# Side-chain changes in a minibinder against a HigA2-like protein

The starting design was a helical minibinder of 83 residues, modelled against a HigA2-like helix-turn-helix domain-containing protein from Glomeromycetes.

Target: MEKVIKRMTRPGYRRINQGLLPNATTEEKLKYQLCQNISRHTRENNLAEKELGKKLGIDQVKVEYILFAHINKLILGELVAYVDNLHIPLEIKISSQDGRPETTPHRTH

Starting design: SKKVVEEIAKKILKLLAEVENEVLEMIKKGKASRERVFNLVMSKAKEFESFLKSKGVSKEDANELADELMFQLFAIASELLSQ

The predicted pose of the binder on its target:
Amino acid sequence: MEKVIKRMTRPGYRRINQGLLPNATTEEKLKYQLCQNISRHTRENNLAEKELGKKLGIDQVKVEYILFAHINKLILGELVAYVDNLHIPLEIKISSQDGRPETTPHRTH
Amino acid sequence: SKKVVEEIAKKILKLLAEVENEVLEMIKKGKASRERVFNLVMSKAKEFESFLKSKGVSKEDANELADELMFQLFAIASELLSQ
């Protein structure tokens, strides 16, 4: 929605998350998205911070890393496990098409 | 739709400012705690979702906006508490 409302009404605002930068790796992008899924689940189910930690079997420091999207402090595999443990419906799409130009030209008139 | 985008932008800026001010007030009064900050941020995120619904924003768009707002609100609170 209008480029996430002009990246949440920049400028002078807080640093853009590493998972949202143009040069973010696939891993960084995925970590950010999984943090979003977990945080949304927490909000939608009215979980207290301690309840989230108990459900995931993790301490409050790790819970904060998730809720603050400190993706450099998190491992992709553990985030996938947390999403599974919370039974969050997750769809991952992998494209085999890379957008390479066709050798046969398209004509448009 | 540009009017709706502008209204959402104003609401985002308002909520960001409210969290900053309310956390600073908690600190000033010696009442800042992890639980109070968490409850504040969650309350503001829920307020924002209700606002988006009232503006006819789709569920998908509202989720994305509320998720990013929540991270920004936590970032503000964390920065203030670390001072």
């Amino acid at each position: 929605m209008e480029k996430v409302i002009k990246r949440m009404t920049r400028p002078g605002y807080r640093r853009i998350n590493q998972g949202l930068l143009p040069n973010a790796t696939t891993e960084e992008k995925l970590k950010y998205q999984l943090c979003q899924n977990i945080s949304r689940h927490t909000r939608e189910n009215n979980l207290a911070e301690k309840e989230l930690g108990k459900k995931l079997g993790i301490d409050q420091v790790k819970v904060e890393y998730i809720l603050f999207a400190h993706i450099n402090k998190l491992i992709l595999g553990e985030l996938v496990a947390y999403v599974d443990n919370l039974h969050i419906p997750l769809e991952i799409k992998i494209s085999s098409q890379d957008g390479r130009p066709e050798t046969t030209p398209h004509r448009t008139h | 739709s540009k009017k709706v985008v502008e209204e959402i932008a104003k609401k985002i800026l308002k909520l960001l400012a409210e969290v900053e001010n309310e956390v600073l007030e908690m600190i000033k009064k010696g009442k800042a705690s992890r639980e109070r900050v968490f409850n504040l941020v969650m309350s503001k995120a829920k307020e924002f979702e209700s606002f988006l619904k009232s503006k006819g924003v789709s569920k998908e768009d509202a989720n994305e906006l509320a998720d990013e707002l929540m991270f920004q609100l936590f970032a503000i609170a964390s920065e203030l508490l670390s001072q």

Binder helix 1 lay against the target's N-terminal segment, from M1 to Y13. Helix 2 reached the stretch from target T42 to E49, as well as target E64 and L67. Helix 3 ran across the site, pairing its D67 and E68 with target arginines and resting its F71 and F74 on a largely nonpolar surface around target L67.

All structures and effects described here came from computation, and none was measured in an experiment. Each mutant was made from the best design so far, called the incumbent, and compared with it.

## The N-terminal segment and its surroundings

I12P ranked worse than the starting design. Binder I12 had rested against target I5 and M8, and the proline mutant could not be placed with confidence. Proline lacks the amide hydrogen needed for helical hydrogen bonding, so it probably distorted helix 1 as well as removing a nonpolar contact.

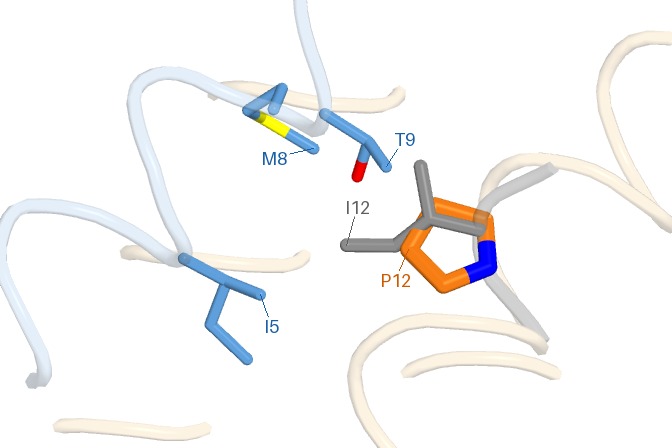
I12P laid onto the earlier pose, with the old side chain gray, the new one orange, and target I5, M8 and T9 blue. The close-ups each come from a single predicted structure, whose polar contacts are dashed; the text counts only contacts that most of the models share.

R34Q+L65I was predicted to be neutral. Binder R34 had formed a salt bridge with target E64, whereas the uncharged glutamine merely lay against it. At binder position 65, leucine had touched target V4 and I5, and isoleucine touched M1, I5 and M8. Binder E64 also picked up target V4, and binder Q72 reached target M8. Either both changes were mild or their effects cancelled.

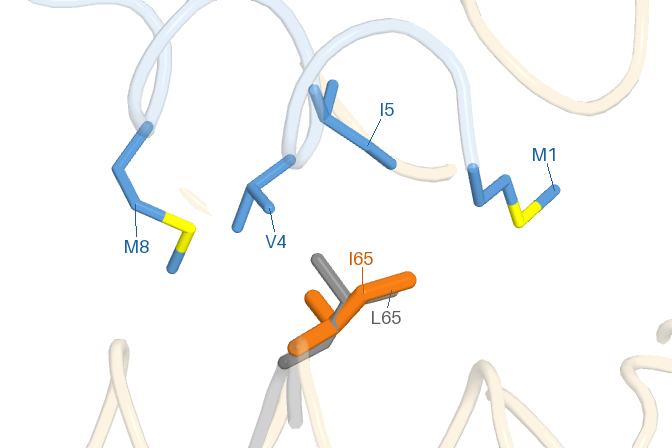
L65I with target M1, V4, I5 and M8.

With V4I, the ranking stayed about the same. Both valine and isoleucine only grazed target M1, so the extra carbon apparently found little to cover. Binder Q72 lost its contact with target Y13 at no evident cost.

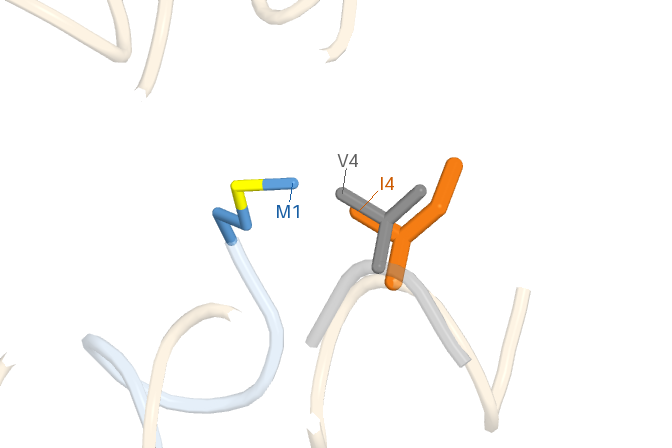
V4I beside target M1.

L65F+F74Y weakened the modelled interaction. Binder L65 had lain against target V4 and I5, and binder F74 against target L67 and F68, but the mutant had no reliable placement. A ring at 65 may have been too bulky, or a hydroxyl at 74 unsuited to its nonpolar neighbors. The two effects could not be separated.

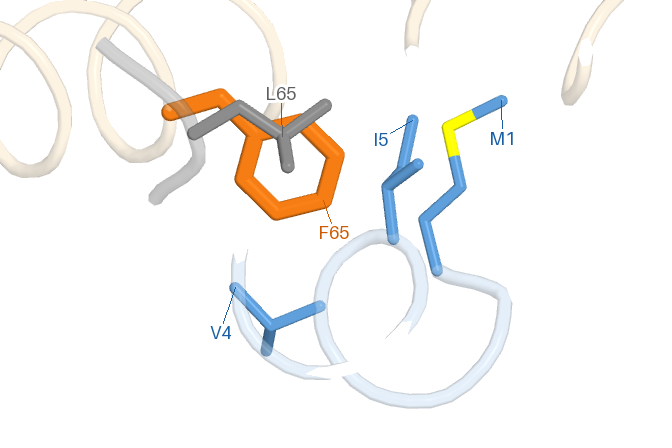
L65F laid onto the earlier pose, with target M1, V4 and I5.

I8Q+E68T was predicted to be deleterious. Binder I8 had covered target M1 and I5, while binder E68 had paired with target R7 and touched M8. The mutant's position on the target was uncertain. Glutamine made a nonpolar contact polar, and threonine removed a charge and favors helices less than glutamate does, so either could have been responsible.

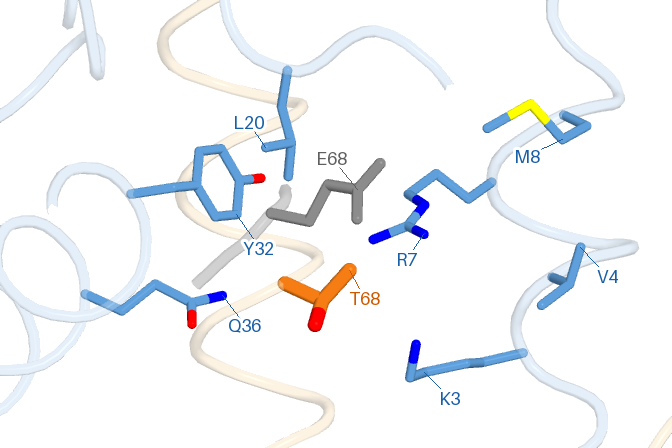
E68T with nearby target residues, including V4, R7 and M8.

The mutant L69W ranked below the incumbent. Binder L69 had sat against target M8, and tryptophan yielded no dependable model of the complex. Since both side chains are hydrophobic, the likely difficulty was fitting the large, rigid indole into a space suited to leucine.

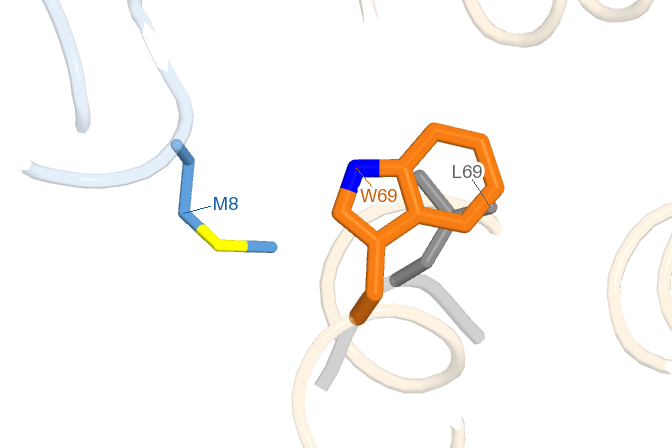
L69W beside target M8.

## Around target R43, Y13 and R14

A66V left the modelled interaction essentially unchanged. Alanine had scarcely reached target R43, and valine made fuller contact with it, but the salt bridge between binder E49 and that arginine disappeared. The gain and the loss may have balanced.

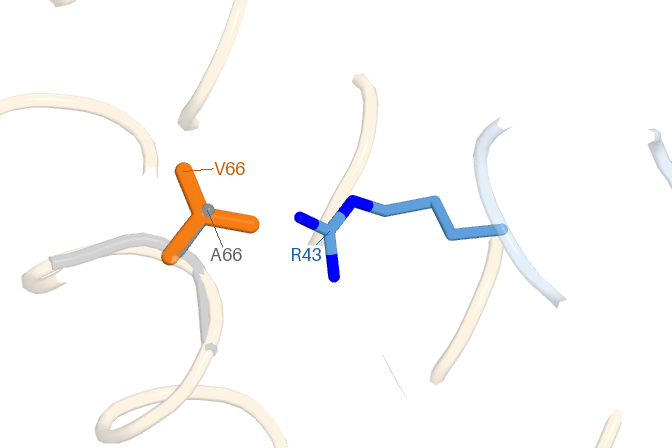
A66V beside target R43.

I76V was also predicted to be neutral. Binder I76 had leaned on target R14, whereas the shorter valine had no lasting contact with the target. Nonpolar contact with this flexible arginine therefore seemed to contribute little.

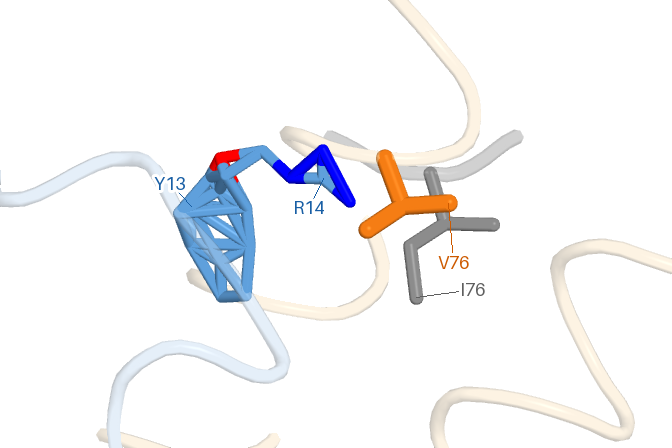
I76V with target Y13 and R14.

L16I ranked level with the incumbent. The contact at binder position 16 moved from target Y13 to R14, and binder Q72 likewise left Y13 and formed a hydrogen bond with R14. This edge of the site appeared to accept alternative arrangements. The starting design remained the incumbent.

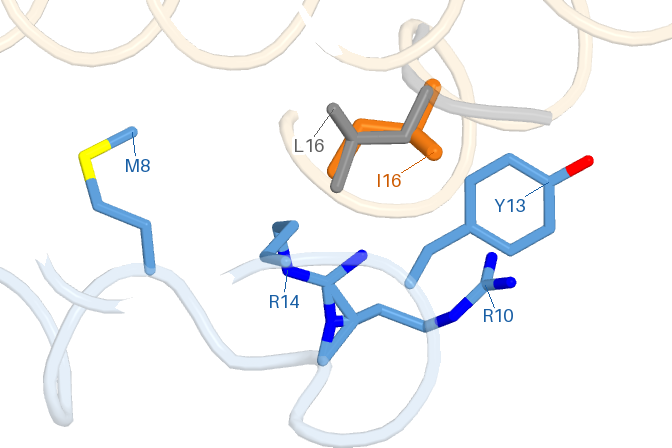
L16I with target M8, R10, Y13 and R14.

## The helical face and its charged rim

For F71D, the modelled interaction got weaker. The ring of binder F71 had nestled among target Y32, C35, Q36, S39, L67 and A69, and the aspartate mutant could not be positioned reliably. A short carboxylate cannot fill the space of a phenyl ring and is costly to remove from water, which probably explained the result.

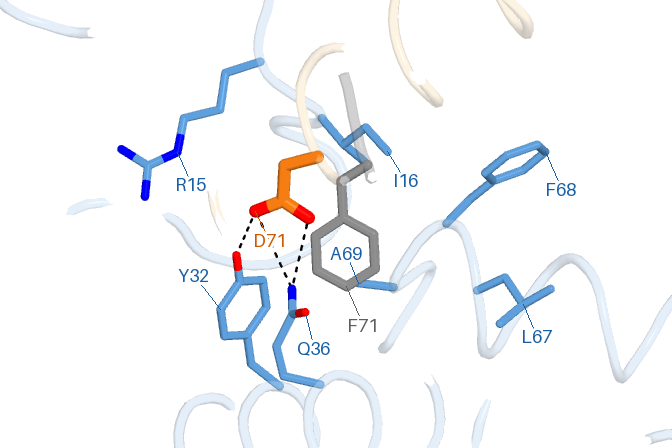
F71D with nearby target residues, including Y32, Q36, L67 and A69.

R34Y was predicted to be deleterious. Binder R34 had lain along target E64 and paired with its charge, while tyrosine left the pose uncertain. Glutamine had given up the same salt bridge in a neutral double mutant, so lost charge might not have been the whole explanation. A stiff aromatic ring may have fitted poorly where flexible polar side chains were accepted.

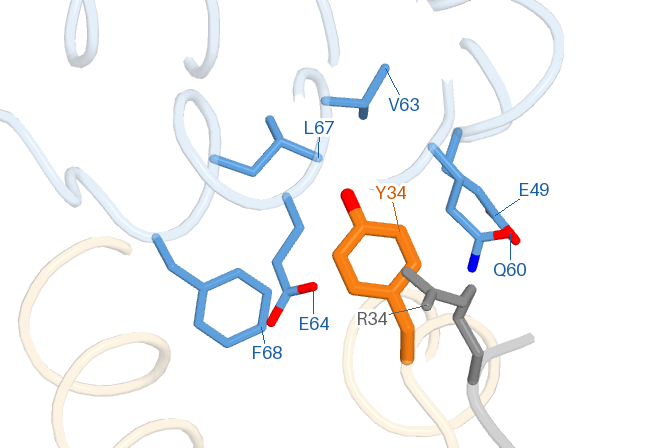
R34Y with nearby target residues, including E49, Q60, E64 and L67.

N63D+A75E ranked better and became the incumbent. Binder D63 kept the asparagine's contact with target R40, placing a negative charge by that arginine but also near the like-charged target E44. Neither alanine nor glutamate at binder position 75 held a steady target contact in this comparison, although binder F71 now also touched target F68. Extra negative charge may have suited this arginine-rich face, but the contacts did not show which change mattered.

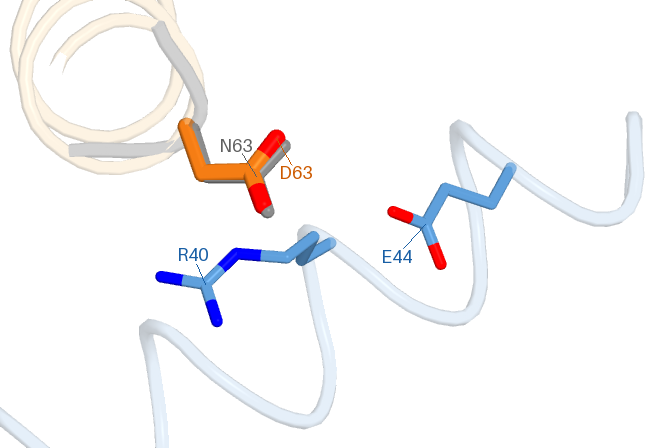
N63D with target R40 and E44.

R34Y+D61M, made on this new background, ranked far worse. Binder R34 had supplied the salt bridge to target E64, and binder D61 had touched target M1. No trustworthy pose emerged for the mutant. Tyrosine had already been unfavorable alone, but in a different incumbent, so the part played by methionine remained unknown.

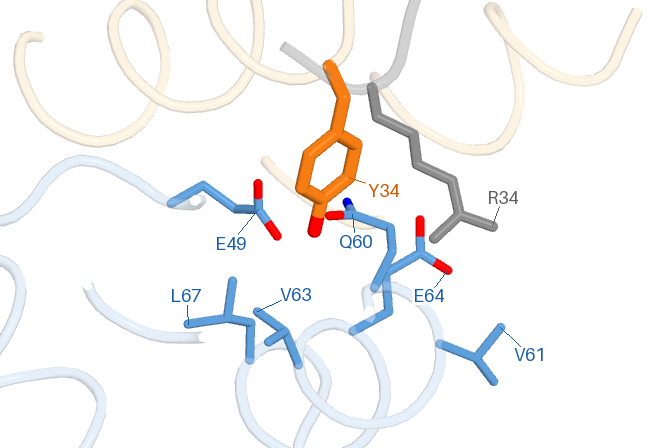
R34Y with nearby target residues, including E49, V63, E64 and L67.

M70Q made the modelled interaction much stronger and was carried forward. Methionine had simply rested against target S39, whereas glutamine formed a hydrogen bond with target R43. The two side chains have similar reach, but an amide can satisfy polar neighbors, which probably suited this spot better. Elsewhere, binder R34 gained a salt bridge with target E49, while binder E49 came close to the like-charged target E44. As a lone change, M70Q could be credited with the net gain.

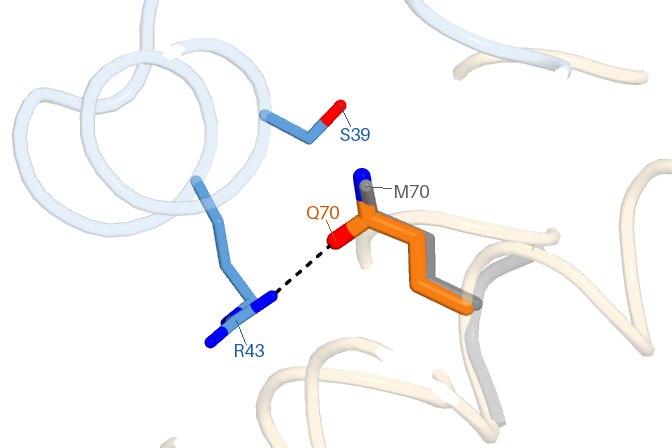
M70Q with target S39 and R43.

F38Y+L65S was predicted to be beneficial, and both changes entered the incumbent. Binder Y38 preserved the ring's contacts with target A48, E49 and L67 and added a hydrogen bond to the backbone of target L47. Binder S65 gave up the leucine's packing against target V4 and I5 and only brushed M1, V4 and M8.

Other contacts shifted too. Binder Q70 gained hydrogen bonds to target S39 and the backbone of target L67. Binder L52 met target M1 as binder I8 and D61 left it, and binder R34 no longer lay against target E64, though their salt bridge remained. The new hydrogen bonds offered a plausible explanation, but neither change was tested alone.

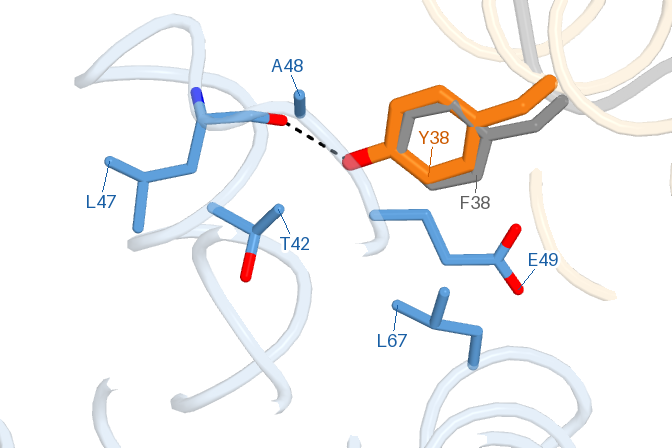
F38Y with target T42, L47, A48, E49 and L67.

F71E ranked far below this incumbent. Glutamate formed hydrogen bonds with target N17 and Y32, but lost the ring's broad packing against target Y32, C35, Q36, S39 and L67 to A69. The hydrogen bonds from binder Q70 to the target L67 backbone and from binder E75 to target H70 also disappeared. Together with F71D, this suggested that an acidic side chain could not replace the ring, even when it found polar partners.

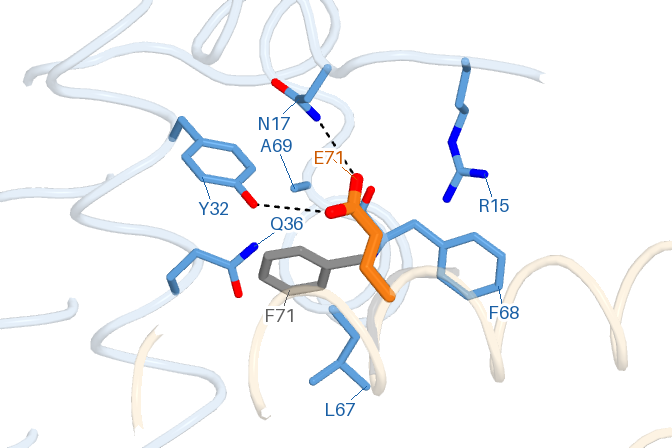
F71E with nearby target residues, including N17, Y32, Q36 and L67.

## The interface as a whole

The best design carried F38Y+N63D+L65S+M70Q+A75E. It ranked far better than the start, and its interface was predicted with confidence.

Final design: SKKVVEEIAKKILKLLAEVENEVLEMIKKGKASRERVYNLVMSKAKEFESFLKSKGVSKEDADESADELQFQLFEIASELLSQ

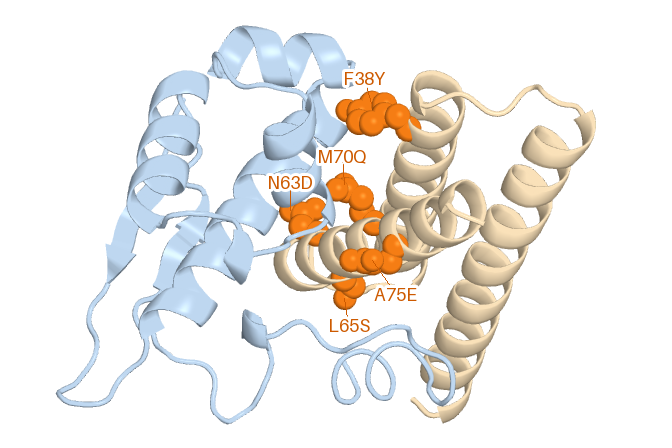
The final complex, with the target pale blue, the binder pale orange, and side chains that differ from the start as orange spheres.

The predictions favored a nonpolar center bordered by well-placed polar groups. At the center, phenylalanine at binder position 71 filled the patch between target Y32 and L67, with binder F74 alongside. Next to it, glutamine at binder position 70 bonded to target S39, R43 and the L67 backbone, and was the clearest single improvement. Tyrosine at binder position 38 combined ring packing with a backbone hydrogen bond, though its benefit was seen only together with S65.

Around this center, the favored design matched the target's charges. Binder D67 paired with target R40 and R43, binder E49 with R43, binder E68 with R7, and binder E79 with R14. Binder R34 answered target E49 and E64, and binder K59 answered target E44. Most of these pairs were never tested individually, and binder D63 and E75 were favored only in combination. Against the target's N-terminal segment, the design kept aliphatic side chains at binder positions 8, 12 and 69, while conservative changes at 4, 16, 66 and 76 made little difference.

The predictions argued against proline at binder position 12, tryptophan at 69, tyrosine at 34 and an acidic side chain in place of the ring at 71.